# Nanobody design against a penicillin-binding C-terminal domain-containing protein

The target, a penicillin-binding C-terminal domain-containing protein from the Bacteroidota/Chlorobiota group: MAPGVAALTAPPDTLRSSATTGTPLIRALPAQLNNKPVSRYVLLEAPALSGVAGRSFAWIPEGTTPGTHDVRFRAQHPNAEPDTLVLRIELTS

The starting nanobody, numbered sequentially along the chain: EVQLVESGGGLVQTGDSLRLSCAASGSTSTFIVMAWFRQAPGKQRELVARVDQDGITLYADFAKVRFTISRDTAKQTVYLQMSSLRPEDTAVYYCAVREGLKAYWGQGTQVTVSS

All structures and binding outcomes here are computed, not measured.

## Round 1

In terms of binding the target, swapping the nanobody's isoleucine 32 to leucine, arginine 50 to proline and alanine 103 to leucine is predicted to make it inferior to the starting sequence. Neither version docks convincingly, so contacts cannot explain the difference. The starting sequence remains the parent.

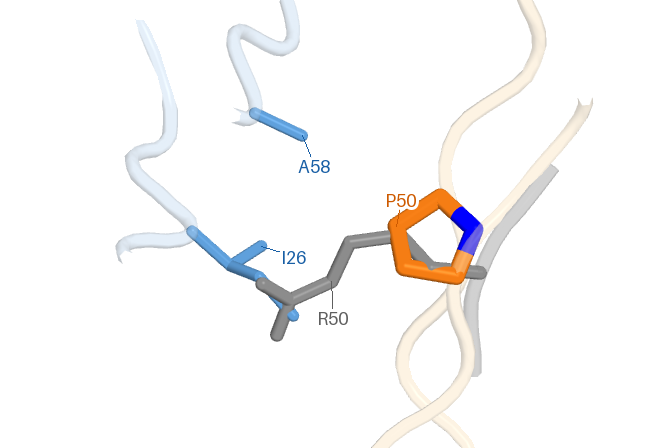
Arginine 50 to proline, with the old binder overlaid on the new pose, old side chain gray, new orange, and target Ile26 and Ala58 blue. Here and below, any dashes link polar atoms that lie close in one sampled model; the text follows the consensus of the predictions, so the two can differ.

## Round 2

Following threonine 30 to glycine, leucine 58 to glutamine and arginine 98 to leucine, the binder is expected to bind more tightly. A credible pose emerges. Gln58 in CDR2 rests against target Glu45 and hydrogen-bonds to the backbone of target Ala46, something a leucine side chain cannot do. Leu98 in CDR3 meets target Ser50 and Ile60, plausibly a better home for a hydrocarbon than for a charge. Gly30 makes no lasting contact. The swaps share the credit, and all three enter the parent sequence.

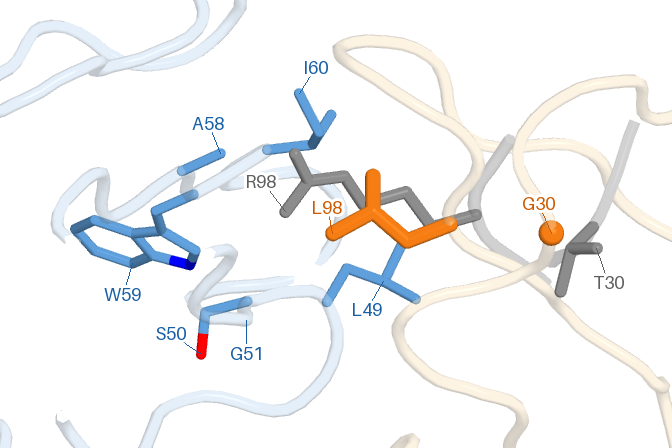
Arginine 98 to leucine and threonine 30 to glycine, with target Leu49, Ser50 and Ile60.

## Round 3

Against the parent sequence, the aspartate 52 to phenylalanine variant loses heavily on predicted affinity. Asp52 only grazes target Leu43, yet without it the pose becomes unreliable. Perhaps this small, charged residue supports the shape of CDR2 in a way an aromatic ring cannot.

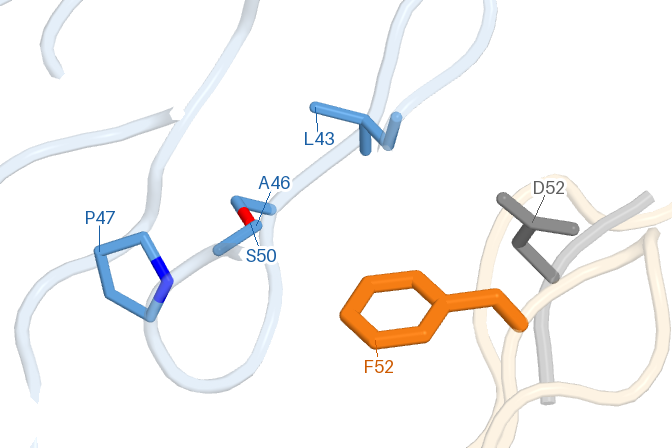
Aspartate 52 to phenylalanine, with target Leu43, Ala46, Pro47 and Ser50.

## Round 4

With isoleucine 32 to leucine, arginine 50 to tryptophan, isoleucine 56 to tyrosine and glutamine 58 to methionine, the modelled binder badly underperforms the parent sequence. No dependable pose survives. The parent's Arg50 lies against target Ala48 and hydrogen-bonds to the target backbone at Pro47, Ala48 and Ser50, as well as to the Ser50 side chain. Tryptophan cannot match that array of donors, and methionine lacks Gln58's amide. These are likely causes, though neither is isolated.

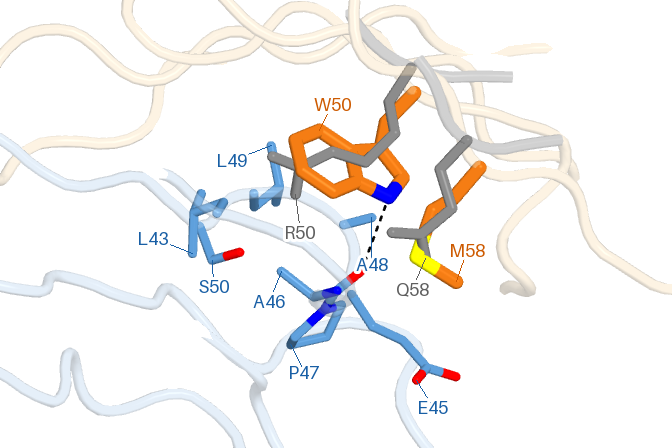
Arginine 50 to tryptophan and glutamine 58 to methionine, with target Glu45 through Ser50.

## Round 5

Relative to the parent sequence, isoleucine 32 to valine, leucine 101 to phenylalanine and lysine 102 to asparagine give a roughly equivalent predicted binder. Ile32 sits against target Gly51, whereas the shorter valine just brushes Gly51 and Ala53. Phe101 keeps leucine's contacts with target Ile26 and Ala58 and adds target Ser56. Neither residue at 102 engages steadily. Small gains and losses may cancel, and the parent stays.

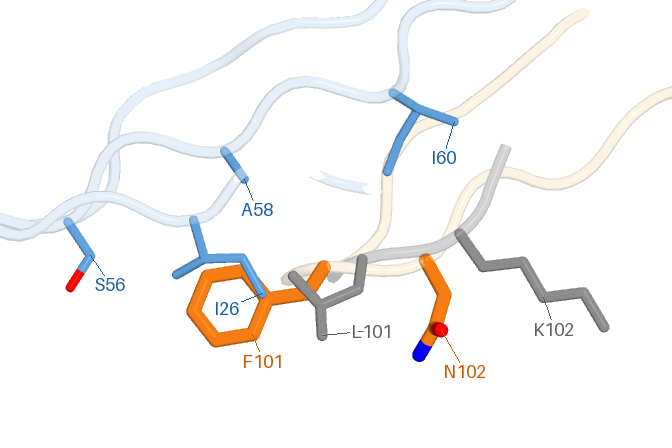
Leucine 101 to phenylalanine and lysine 102 to asparagine, with target Ile26, Ser56, Ala58 and Ile60.

## Round 6

Against the target, a variant with arginine 50 to serine, glycine 100 to serine, leucine 101 to alanine and lysine 102 to histidine is computed to perform far worse than the parent sequence. Its placement is uncertain. Serine is probably too short to bridge Arg50's partners, and alanine gives up most of the nonpolar surface that met target Ile26 and Ala58.

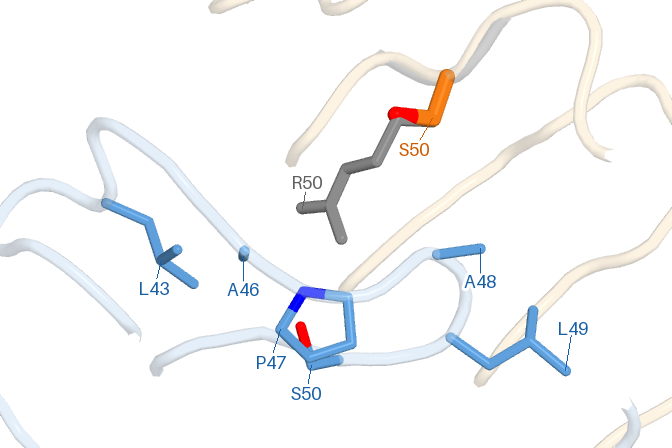
Arginine 50 to serine, overlaid on the parent's pose, with target Ala46 through Ser50.

## Round 7

For target binding, arginine 50 to tyrosine, glutamine 58 to leucine and leucine 98 to isoleucine are predicted to leave the binder far inferior to the parent sequence. Docking again becomes unreliable. Both CDR2 side chains that bonded to the target's Ala46 to Ser50 backbone are gone, which may be explanation enough and hides any effect of Ile98.

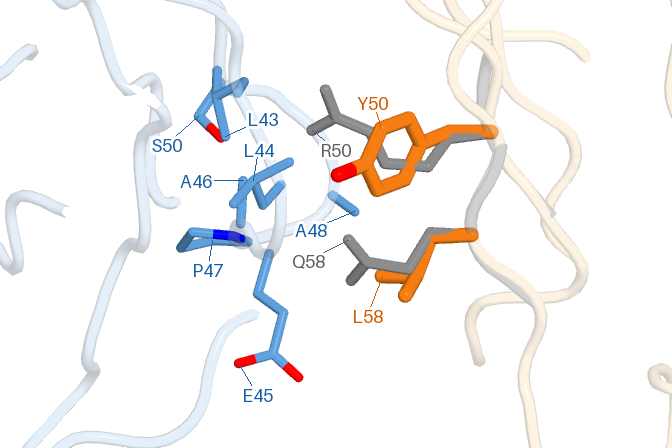
Arginine 50 to tyrosine and glutamine 58 to leucine, overlaid on the parent's pose, with target Glu45, Ala46, Pro47 and Ser50.

## Round 8

After arginine 50 to phenylalanine, aspartate 52 to tyrosine, isoleucine 56 to arginine and glutamine 58 to aspartate, binding is expected to be much weaker. The variant finds no clear pose. Phenylalanine offers no side-chain hydrogen bonds, and aspartate would put a negative charge beside target Glu45. Arg56 also brings a charge to where isoleucine skimmed the target's nonpolar Val42, Leu43 and Leu44.

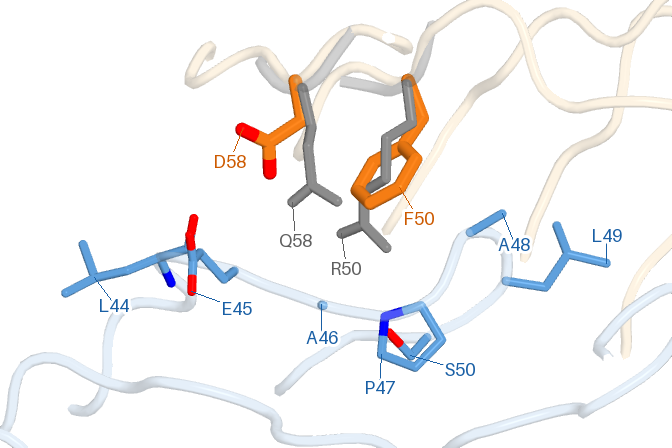
Arginine 50 to phenylalanine and glutamine 58 to aspartate, overlaid on the parent's pose, with target Leu44 through Ser50.

## Round 9

Against the parent sequence, isoleucine 32 to leucine on its own wins on predicted affinity. Both side chains lie against target Gly51, so the contacts do not explain the gain. Leucine branches farther from the backbone and may fit better over the flat surface a glycine leaves. Leu32 joins the parent, and its benefit here suggests that the accompanying swaps caused the losses in rounds 1 and 4.

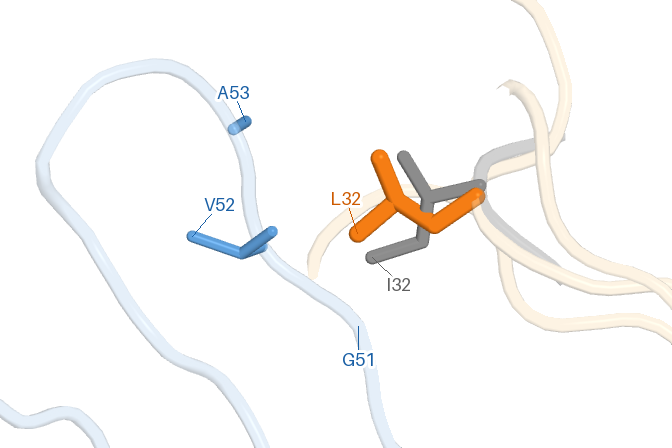
Isoleucine 32 to leucine, with target Gly51, Val52 and Ala53.

## Round 10

With leucine 32 to isoleucine, aspartate 52 to phenylalanine and glutamine 58 to arginine, the modelled binder falls far short of the parent sequence. It has no trustworthy pose. The first swap undoes the last gain and the second was damaging alone, so we learn little about whether Arg58 could pair with target Glu45.

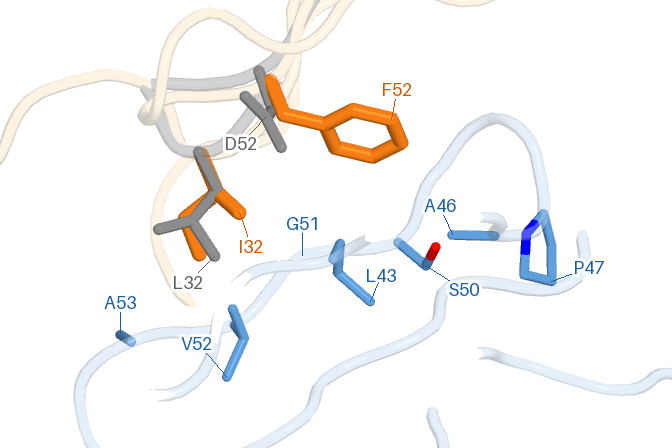
Leucine 32 to isoleucine and aspartate 52 to phenylalanine, overlaid on the parent's pose, with target Leu43 and Gly51.

## Round 11

Relative to the parent sequence, arginine 50 to valine, leucine 98 to methionine and leucine 101 to aspartate make a much poorer predicted binder. The pose is no longer well defined. Valine cannot supply Arg50's hydrogen bonds, and aspartate puts a carboxylate where leucine covered target Ile26. Either could overwhelm the milder change at 98.

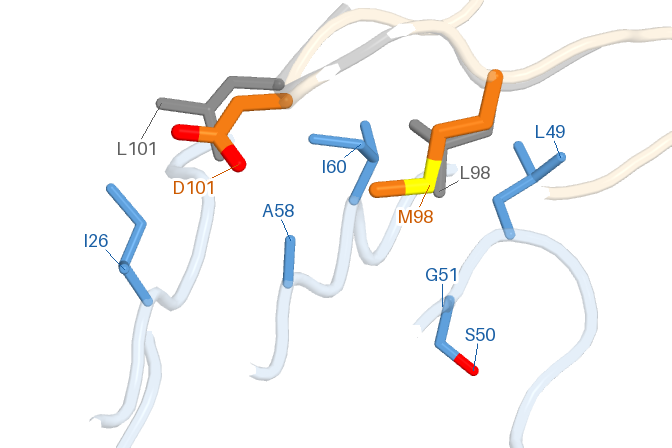
Leucine 98 to methionine and leucine 101 to aspartate, overlaid on the parent's pose, with target Ile26, Ser50 and Ile60.

## Round 12

The variant carrying aspartate 54 to glutamate, leucine 98 to phenylalanine and glycine 100 to arginine is computed to perform far worse than the parent sequence. It cannot be placed reliably, despite keeping Arg50 and Gln58. Asp54 formed a salt bridge with target Arg40, and glutamate preserves the charge but changes the reach. In CDR3, the added bulk may crowd target Ser50 and Ile60, where Leu98 sat, or target Ala58, which Gly100 grazed.

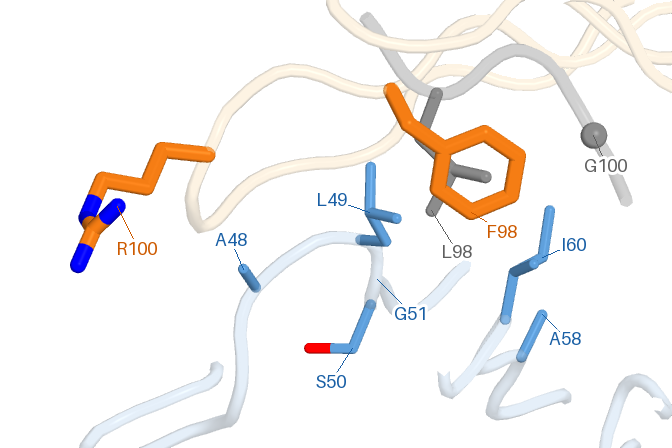
Leucine 98 to phenylalanine and glycine 100 to arginine, with target Ser50, Ala58 and Ile60.

## Round 13

In terms of predicted binding, arginine 50 to isoleucine, isoleucine 56 to valine and leucine 101 to methionine make the binder far inferior to the parent sequence. No convincing pose remains. The swaps at 56 and 101 stay hydrophobic, so suspicion falls mainly on the loss of Arg50's bonds to the target backbone.

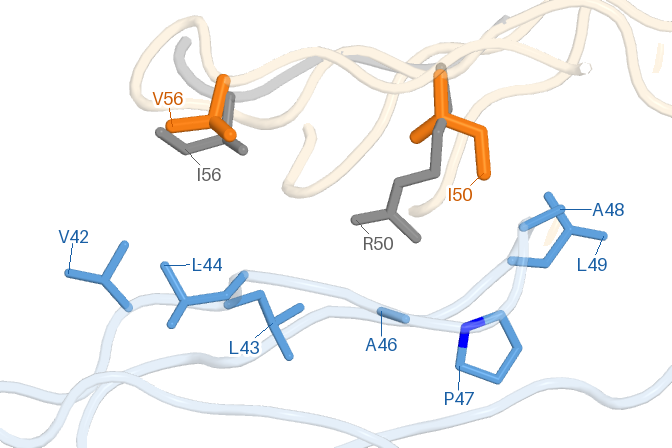
Arginine 50 to isoleucine and isoleucine 56 to valine, overlaid on the parent's pose, with target Val42 to Leu44 and Ala46 to Leu49.

## Round 14

Following isoleucine 56 to valine alone, the binder is expected to bind about as tightly as the parent sequence. Both residues lightly touch target Val42, Leu43 and Leu44, so the extra carbon seems dispensable. This points to the other swaps in round 13, and the parent is unchanged.

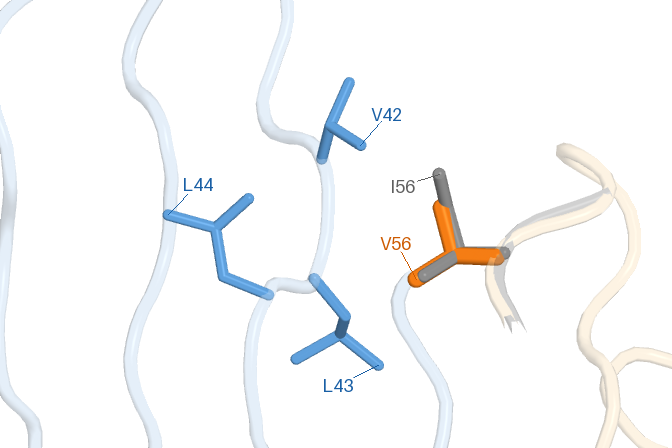
Isoleucine 56 to valine, with target Val42, Leu43 and Leu44.

## Round 15

Against the parent sequence, aspartate 52 to serine, lysine 102 to asparagine and alanine 103 to glycine lose heavily on predicted affinity. This variant does dock, but the faint contacts from binder 52 to target Leu43 and from binder 102 to target Ile60 disappear. Ala103 sat snugly against Ile60, whereas glycine hardly reaches it. New contacts from binder Val33 and Ala96 to target Leu49 do not compensate. The missing methyl group may matter, as may the loss of Asp52's proposed structural role.

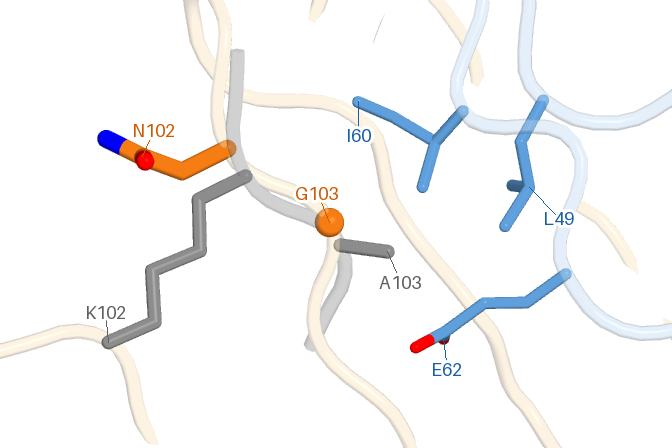
Alanine 103 to glycine and lysine 102 to asparagine, with target Leu49, Ile60 and Glu62.

## Round 16

With phenylalanine 31 to isoleucine, isoleucine 56 to valine, threonine 57 to isoleucine and lysine 102 to arginine, the modelled binder outperforms the parent sequence. The contacts do not show why. Positions 31 and 57 have no steady target partner before or after, Arg102 loses lysine's glancing contact with target Ile60, and Val56 still skims target Val42 to Leu44. Since Val56 was neutral alone, an indirect effect involving the other swaps seems plausible. All four are kept.

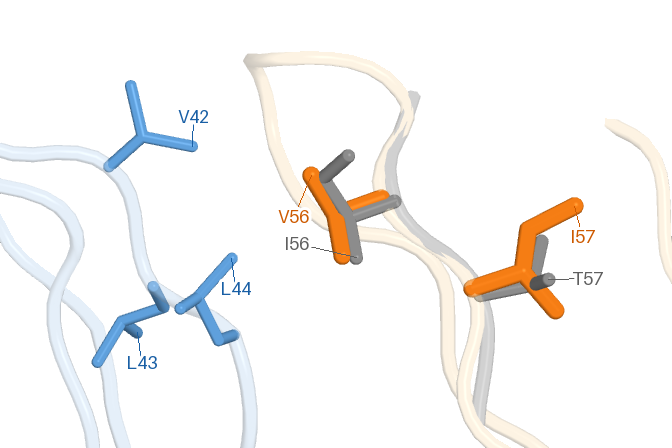
Isoleucine 56 to valine and threonine 57 to isoleucine, with target Val42, Leu43 and Leu44.

## What the target wants

The best design combines the swaps from rounds 2, 9 and 16: EVQLVESGGGLVQTGDSLRLSCAASGSTSGILVMAWFRQAPGKQRELVARVDQDGVIQYADFAKVRFTISRDTAKQTVYLQMSSLRPEDTAVYYCAVLEGLRAYWGQGTQVTVSS

It is predicted to bind far better than the start, although its modelled interface is only moderately certain.

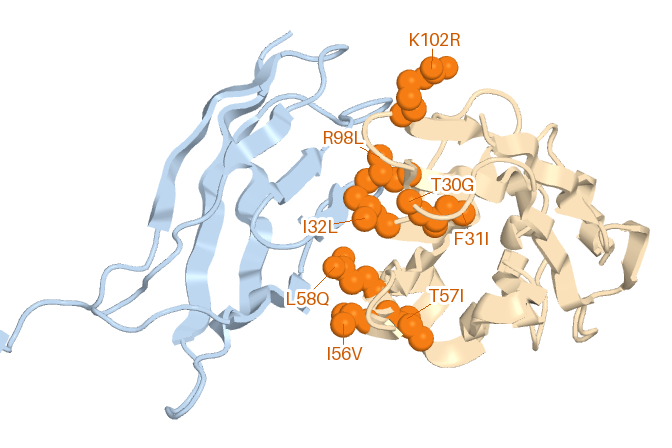
The final complex, with the target pale blue, the binder pale orange and side chains that differ from the start as orange spheres.

The predictions favor hydrogen-bond donors facing the target backbone from Ala46 to Ser50, supplied by binder Arg50 and Gln58. Every variant that replaced either fared worse, though always with other swaps present. Elsewhere in CDR2, Gln53 bonds to the backbone of target Val52, and Asp54 pairs with target Arg40 while resting on Val42.

Around this polar center, the models favor moderately sized nonpolar side chains: binder Leu32 on target Gly51, Leu98 on target Ser50 and Ile60, Ala103 on Ile60, and Leu101 on target Ile26, where phenylalanine also seems tolerated. Binder position 56 accepts valine or isoleucine. The framework contributes too, with Phe37, Leu47 and Trp105 covering target Ala48 and Leu49, and Trp105 hydrogen-bonding to target Glu62.

The clearest thing to avoid is phenylalanine in place of binder Asp52, despite how little that aspartate touches. More tentatively, the predictions argue against giving up Arg50 or Gln58, adding bulk at 98 and 100, shrinking or charging 101, and trimming 103 to glycine.